Mutating a minibinder against a Chromatiaceae copper-binding protein

The starting design was a 64-residue minibinder that laid three strands and a loop across the strands of its target, a copper-binding protein from Chromatiaceae. All structures and outcomes here were computed, not measured.

Target sequence: MKIRPASLTLASAIALASAGLSPVALAELRDVPVTGAAVTTELTGTVEVVNLDKRMLTIRTPEGEFVVLHVPDEVTRLDEVKIGNTLNVSKTEAVLIDLQKGSDAGTVGMTKEREVARDPGAKPAGAIVDTLTLYGKIEAVDREAATVTVRGPNRTLVFTVEDQALLDSVAPGDGVVATYITAIDGFVTFE

Starting binder: MEELLEYYILPQKNFKGEKRYFFVVFYKDENGETKVDYDFFPESEYEEKKREKLERLKKRFGLN

This is the structural model for those sequences.
Amino acid sequence: MKIRPASLTLASAIALASAGLSPVALAELRDVPVTGAAVTTELTGTVEVVNLDKRMLTIRTPEGEFVVLHVPDEVTRLDEVKIGNTLNVSKTEAVLIDLQKGSDAGTVGMTKEREVARDPGAKPAGAIVDTLTLYGKIEAVDREAATVTVRGPNRTLVFTVEDQALLDSVAPGDGVVATYITAIDGFVTFE
Amino acid sequence: MEELLEYYILPQKNFKGEKRYFFVVFYKDENGETKVDYDFFPESEYEEKKREKLERLKKRFGLN
């Protein structure tokens, strides 16, 4: 059984899916994971230019393409990157949905946060994690139409919810939290 | 076999403005597709839950 949300790109992509919720879990939990999706993209290349003043690296991909990367200030140890090093960068994008039960306790809104992780090992490595959190409130549930109306920070959206257990578990005033994560993880390998 | 890509423990607030930690695990499934598991725990349980979730994660992916 599948939930068919409106197709969204960028920061507005929301998917309400899954039938994993049980009556016992809903009764005991206030913050209930619903569903998540993730995509990882990888880039590998040999460092050809290091510009410490501008915090830029130029890498050459195995396909011979040159890519210029700007290194955010949060990344320390950029000065340890040398021409000829292999740079490996992965980007993971995810949308994670959860519910919070309880009428009228929360506020519709949006927040952004950045977390910086360091690996103090023998080679430069690190991750920058950007989180966009959207807080929406359920305004209506139409069980005959199998729809849920959610007021978001920018607009009100209507979702079709095919999972009957999920549809039965939600009520006006409940919170829907969508967390958009962009994680960029990179490390340098000496060849 | 599943392959761990990375995990994060991220500070966040729930819908009611209560502080929580967001435990997120990214991995490759048997088909090589990226998957995500996630969970929450309150600030008051940070050290205990961090230890428990990391131990479970290490056992799941065969790590030390």

In the middle, binder Phe22, Val24, Val36 and Tyr38 gathered around target Leu96. Toward one end, binder Phe15 lay against target Gly106, Thr107 and Tyr135, and binder Arg20 paired with target Asp31 and Asp98. Each mutant was built on the current lead, initially this design, and compared with it. Mutations always refer to the binder.

The first mutant was T34S/F40Y, both on the third strand. Thr34 had touched target Ala38 and hydrogen-bonded to target Thr40, while Phe40 rested on target Asp31, Pro33 and Asp98. The pair produced far looser predicted binding, with no reliable pose. Either the lost methyl or the added hydroxyl could have been responsible.

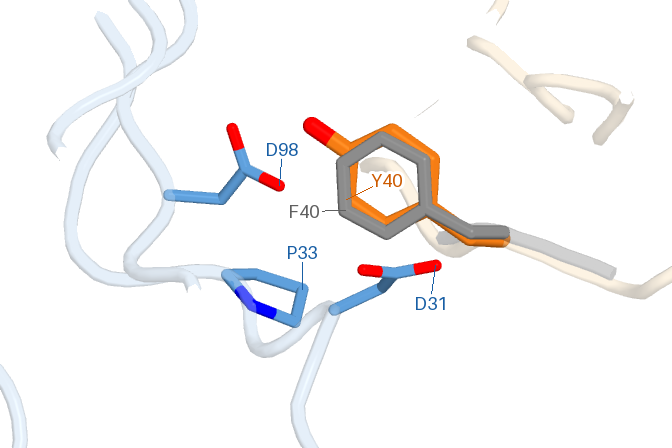
F40Y beside target Asp31, Pro33 and Asp98, with the old side chain gray, the new one orange and the target residues blue. In every panel, a dashed line is a polar contact in that particular model; only those that persist from model to model count as bonds in the text.

P11N/F22T changed a proline that grazed target Glu115 and a phenylalanine that covered target Leu96, Thr179 and Ile181. The mutant showed sharply reduced binding in the model and could not be placed with confidence. Threonine may have been too small and polar for that patch, though losing proline could also have altered the first strand.

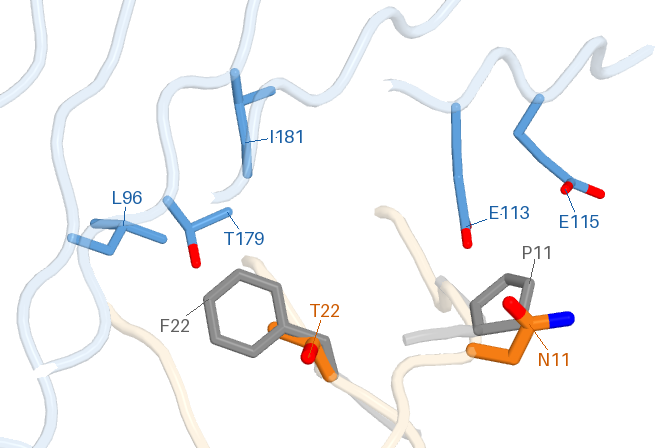
P11N/F22T laid onto the lead's pose, with target Leu96, Glu115, Thr179 and Ile181.

K16E/F40L replaced the loop lysine, which contacted target Gln100 near target Arg30, and the ring over target Pro33. This looked like a worse binder in the prediction. The pose shifted, Glu16 had no steady partner, Leu40 only brushed the target around Ala117 and Asp119, and binder Gln12 lost its hydrogen bonds. Any relief of repulsion from target Arg30 was apparently outweighed.

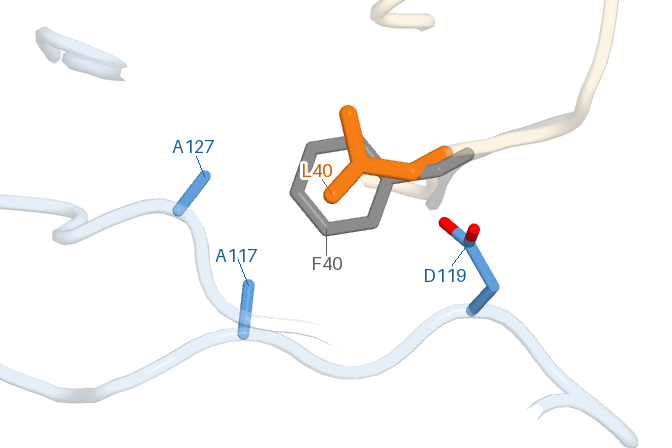
F40L with the old binder laid onto the new pose, near target Ala117, Asp119 and Ala127.

In Q12T/F22K, the glutamine had hydrogen-bonded to target Thr133 and Thr179, next to binder Phe22's hydrophobic patch. Predicted affinity trailed the current lead's by a wide margin, and no convincing complex emerged. Threonine probably lacked glutamine's reach, and burying lysine against target Leu96 and Ile181 would be costly.

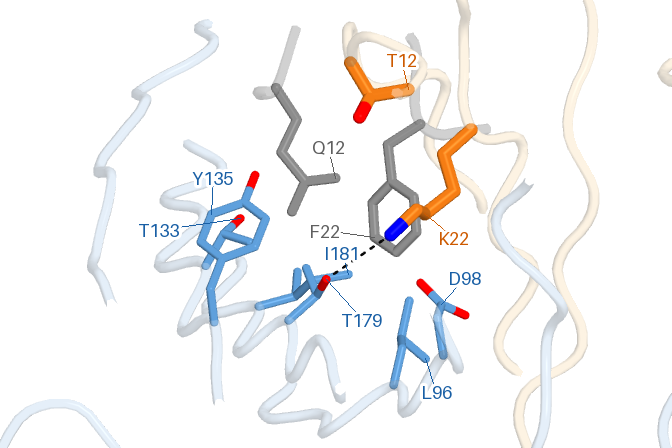
Q12T/F22K with target Leu96, Thr133, Thr179 and Ile181.

E3R/T34D changed a first-strand glutamate with no steady target contact and the threonine beside target Ala38 and Thr40. By the model's reckoning, this was a stronger binder, and it became the current lead. Arg3 formed a salt bridge with target Glu42, while Asp34 touched target Val39 and hydrogen-bonded to the backbone of target Thr40. Binder Leu5 also reached that threonine, although binder Val24 lost target Ile181. Both mutations plausibly secured this end of the interface, but neither was tested alone.

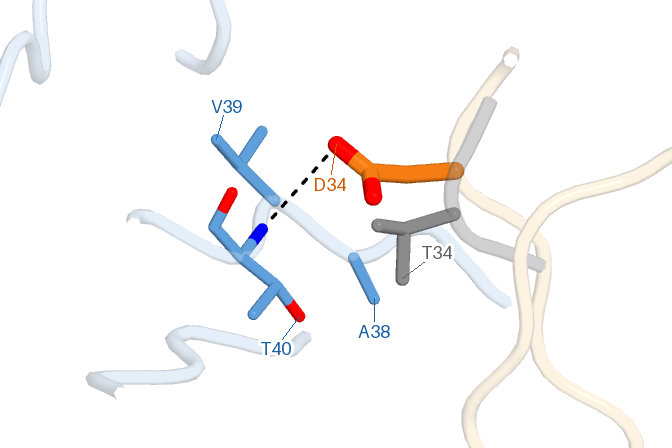
T34D beside target Ala38, Val39 and Thr40.

Next came L10F/P11E on the first strand, where Leu10 lay against target Glu115 and Val129 and Pro11 skimmed the same glutamate. With these mutations in, predicted affinity fell steeply. The binder docked differently, with Phe10 on target Ala38, Thr92 and Ala94 and Glu11 just reaching target Thr40. Extra bulk, or an acid beside target Glu115, may have disfavored the original arrangement.

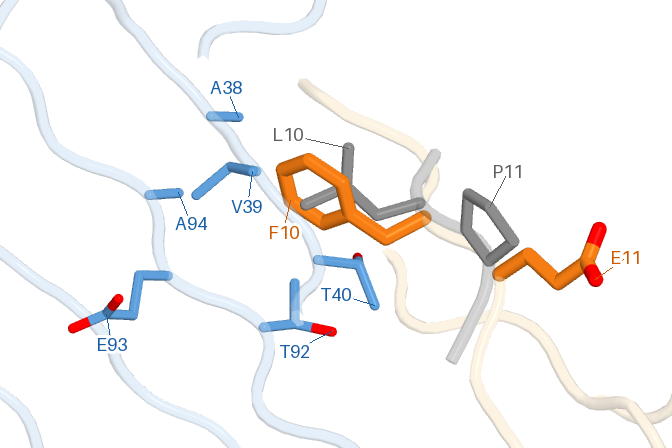
L10F/P11E with the old binder laid onto the new pose, near target Ala38, Thr40, Thr92 and Ala94.

K28R/F40L altered a second-strand lysine at the fringe of target Thr40 and Glu42, and again removed the ring over target Pro33. It produced much looser computed binding and no dependable pose. Both mutants containing F40L had now lost ground, suggesting that leucine replaced the flat ring poorly, although each carried another mutation.

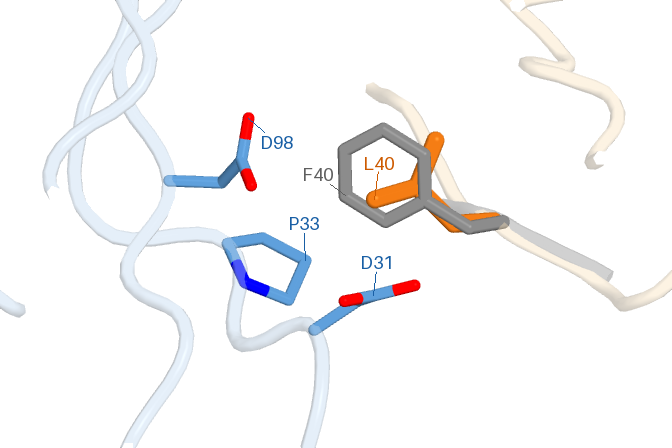
F40L laid onto the lead's pose, with target Asp31, Pro33 and Asp98.

R3A/K16T replaced the arginine paired with target Glu42 and the lysine lying against target Gln100 and Ser103. The mutant showed greatly reduced predicted binding. It adopted another pose, in which neither new residue held a contact. Giving up interactions at both ends of the interface was a likely cause.

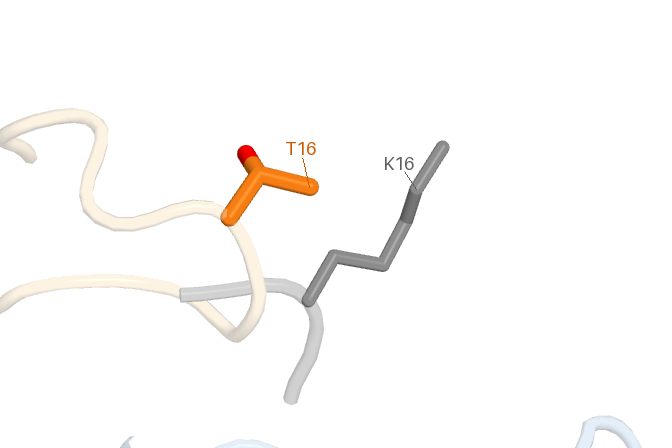
K16T with the old binder laid onto the new pose and no target residue close enough to draw.

R3L/K28E changed the same arginine together with Lys28, both near target Glu42. In the model it looked like a far worse binder. The pose moved, neither replacement engaged the target, and binder Lys16 lost target Ser103. Removing two positive charges and adding a negative one probably suited that target glutamate badly.

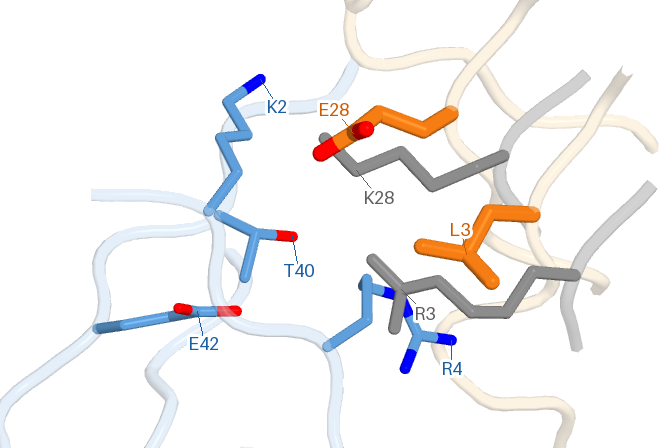
R3L/K28E with target Lys2, Arg4, Thr40 and Glu42.

In E18F/V36W, the glutamate had only glanced off target Gln100, whereas the valine sat on target Gly36, Ala37, Ala38 and Leu96. Expected affinity fell far short of the current lead's, and the placement was uncertain. Such small target residues let a partner approach the backbone closely, so there may have been no room for tryptophan.

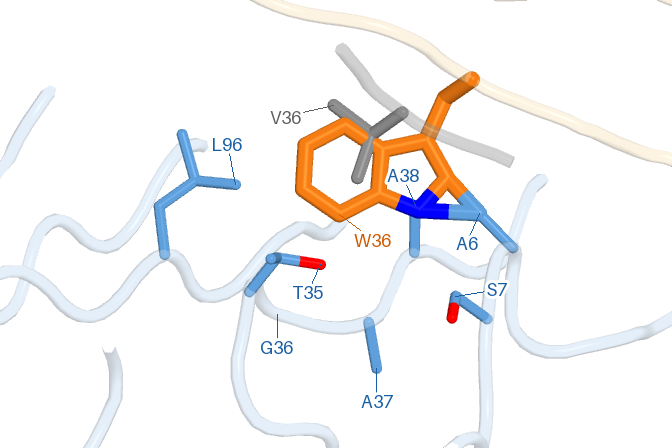
V36W with target Gly36, Ala37, Ala38 and Leu96.

E6R/R20E reversed two charges. Glu6 had been near the like-charged target Asp185, and Arg20 had bridged target Asp31 and Asp98. The model judged this a much weaker binder and settled on no clear pose. Arg6 might have complemented its acidic neighbor, but a glutamate facing two aspartates likely overwhelmed any benefit.

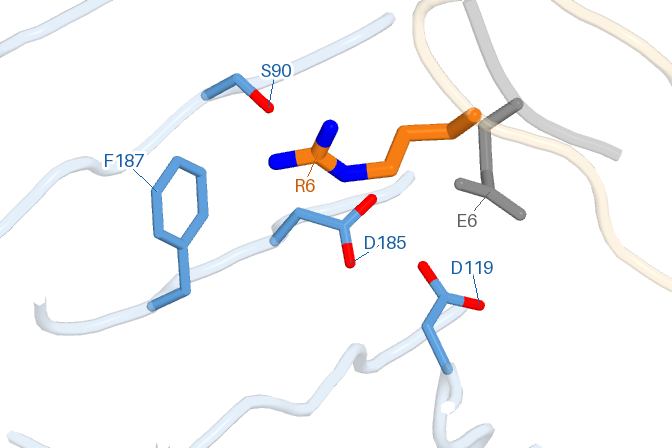
E6R with target Ser90, Asp119, Asp185 and Phe187.

F22Y/Y38L changed two rings that met at target Leu96. Tyr38 also touched target Pro33 and hydrogen-bonded to the target backbone at Val34, Thr35 and Ile97. Once these mutations went in, computed affinity dropped heavily, leaving no trustworthy pose. Leucine cannot make those side-chain hydrogen bonds, and Tyr22 may have buried an unpaired hydroxyl.

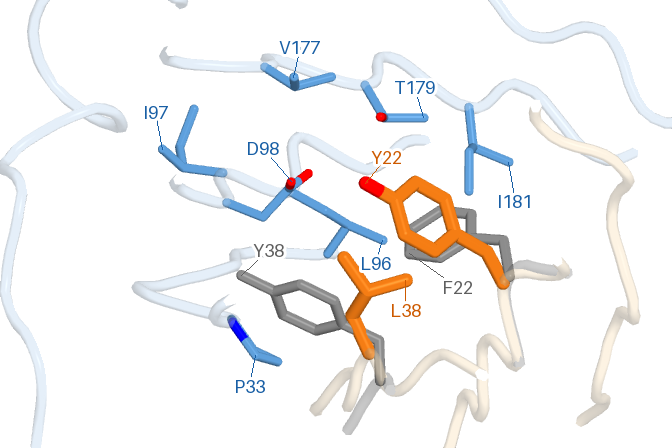
F22Y/Y38L laid onto the lead's pose, with target Pro33, Leu96, Ile97 and Ile181.

F15I/F40V exchanged two phenylalanines for branched side chains. Phe15 had nestled among target Gln100, Gly106, Thr107, Tyr135 through Lys137, and Gly175, while Phe40 covered target Asp31, Pro33 and Asp98. The result was far looser predicted binding. In a shifted pose, Ile15 kept only target Tyr135 and Val40 only target Asp31, and binder Phe22 lost target Ile181. The smaller side chains apparently could not span the same surfaces.

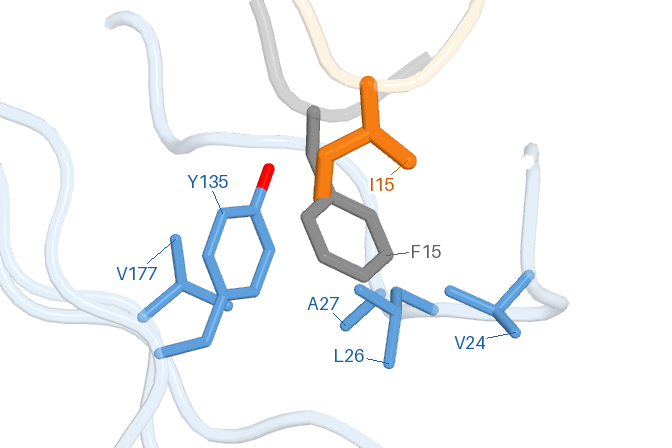
F15I with the old binder laid onto the new pose, near target Leu26, Tyr135 and Val177.

F22L/K53F changed the ring on target Leu96, Thr179 and Ile181, plus a helix lysine with no lasting target contact. The mutant showed improved predicted binding and became the current lead, keeping E3R/T34D. Leu22 retained only target Leu96, Phe53 stayed out of the interface, and binder Phe26 lost a contact with target Ile181, so the contacts did not explain the gain. Unlike threonine, lysine and tyrosine, leucine kept position 22 wholly nonpolar, which may be why it was accommodated.

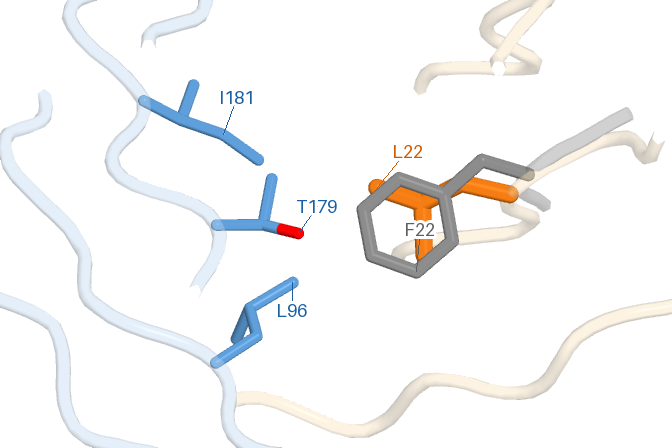
F22L beside target Leu96, Thr179 and Ile181.

F15E/R20F replaced the loop ring near target Tyr135 and the arginine between target Asp31 and Asp98. It looked like a much worse binder computationally, with no credible docking. The chemistry was probably mismatched twice, with a charge where a ring had fitted and a ring where salt bridges had formed.

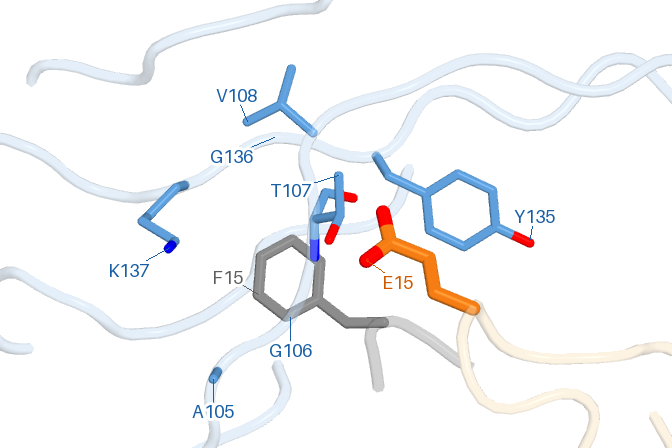
F15E laid onto the lead's pose, with target Gly106, Thr107, Tyr135 and Lys137.

D37H/R60Y involved a third-strand aspartate and a helix arginine, neither in steady contact with the target. Predicted affinity roughly equaled that of the current lead, which was kept. Neither new side chain found a partner, though binder Asp34 picked up target Ala38. These positions seemed to tolerate the change.

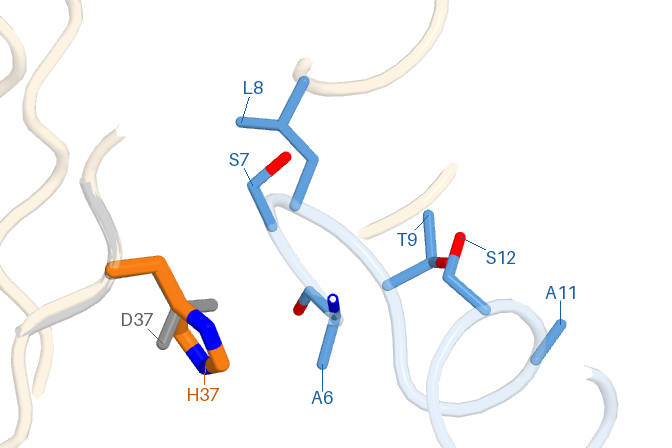
D37H with target Ser7, Leu8, Thr9 and Ser12.

L10M/V25A changed the leucine on target Glu115 and Val129 and a second-strand valine outside the interface. By the model's estimate, this was a far weaker binder. It sat in a different orientation, with Met10 on target Ile181 and Ala25 making no contact. Methionine may have fitted the original site less well, or alanine may have loosened the binder's own core.

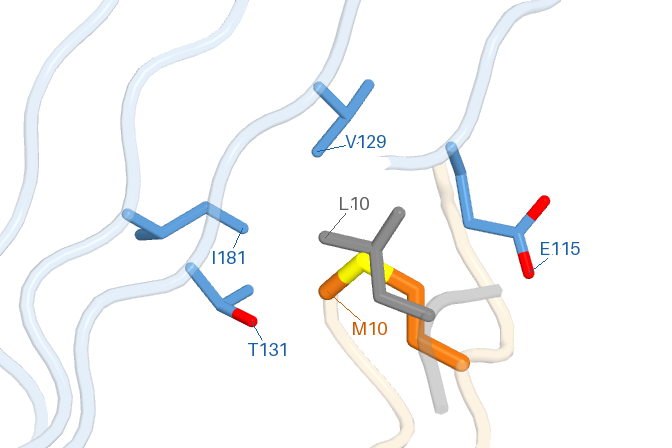
L10M with target Glu115, Val129, Thr131 and Ile181.

F23D/Y27R replaced two second-strand aromatics, neither of which consistently touched the target. With both in place, predicted affinity fell a long way. The new residues also lacked target contacts, but the pose slid, separating binder Arg3 from target Glu42 and binder Leu5 from target Thr40. The rings probably supported the binder's sheet from behind, a job that charged side chains do poorly.

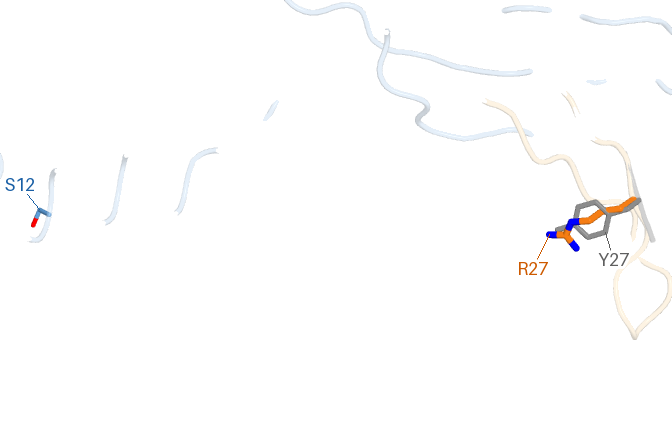
Y27R near target Ser12.

The best design overall was therefore E3R/F22L/T34D/K53F. It had a confidently modelled interface and was predicted to bind far better than the starting design.

Final binder: MERLLEYYILPQKNFKGEKRYLFVVFYKDENGEDKVDYDFFPESEYEEKKREFLERLKKRFGLN

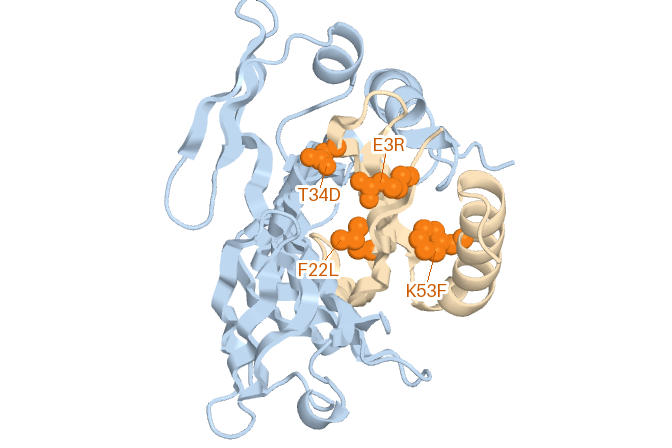
The whole final complex, with the target pale blue, the binder pale orange and the mutated side chains as orange spheres.

For this target, the predictions favor a nonpolar center over target Leu96, with leucine or phenylalanine at binder position 22, a compact Val36, and Tyr38 bonding to the target backbone. Around that, they favor phenylalanines at binder positions 15 and 40, Leu10 against target Val129, and Gln12 reaching target Thr133 and Thr179. At the edges they favor binder Arg20 against target Asp31 and Asp98, binder Arg3 against target Glu42, and binder Asp34 at the backbone of target Thr40. Binder Tyr8 and Phe26 also contributed contacts but were never varied.

The predictions argue against polar groups at binder position 22, bulk at 36, smaller side chains at 15, 38 and 40, new acids facing the target's acids, and charges in place of the aromatics at 23 and 27. Because every mutant carried two mutations, each of these single-position preferences remains an inference.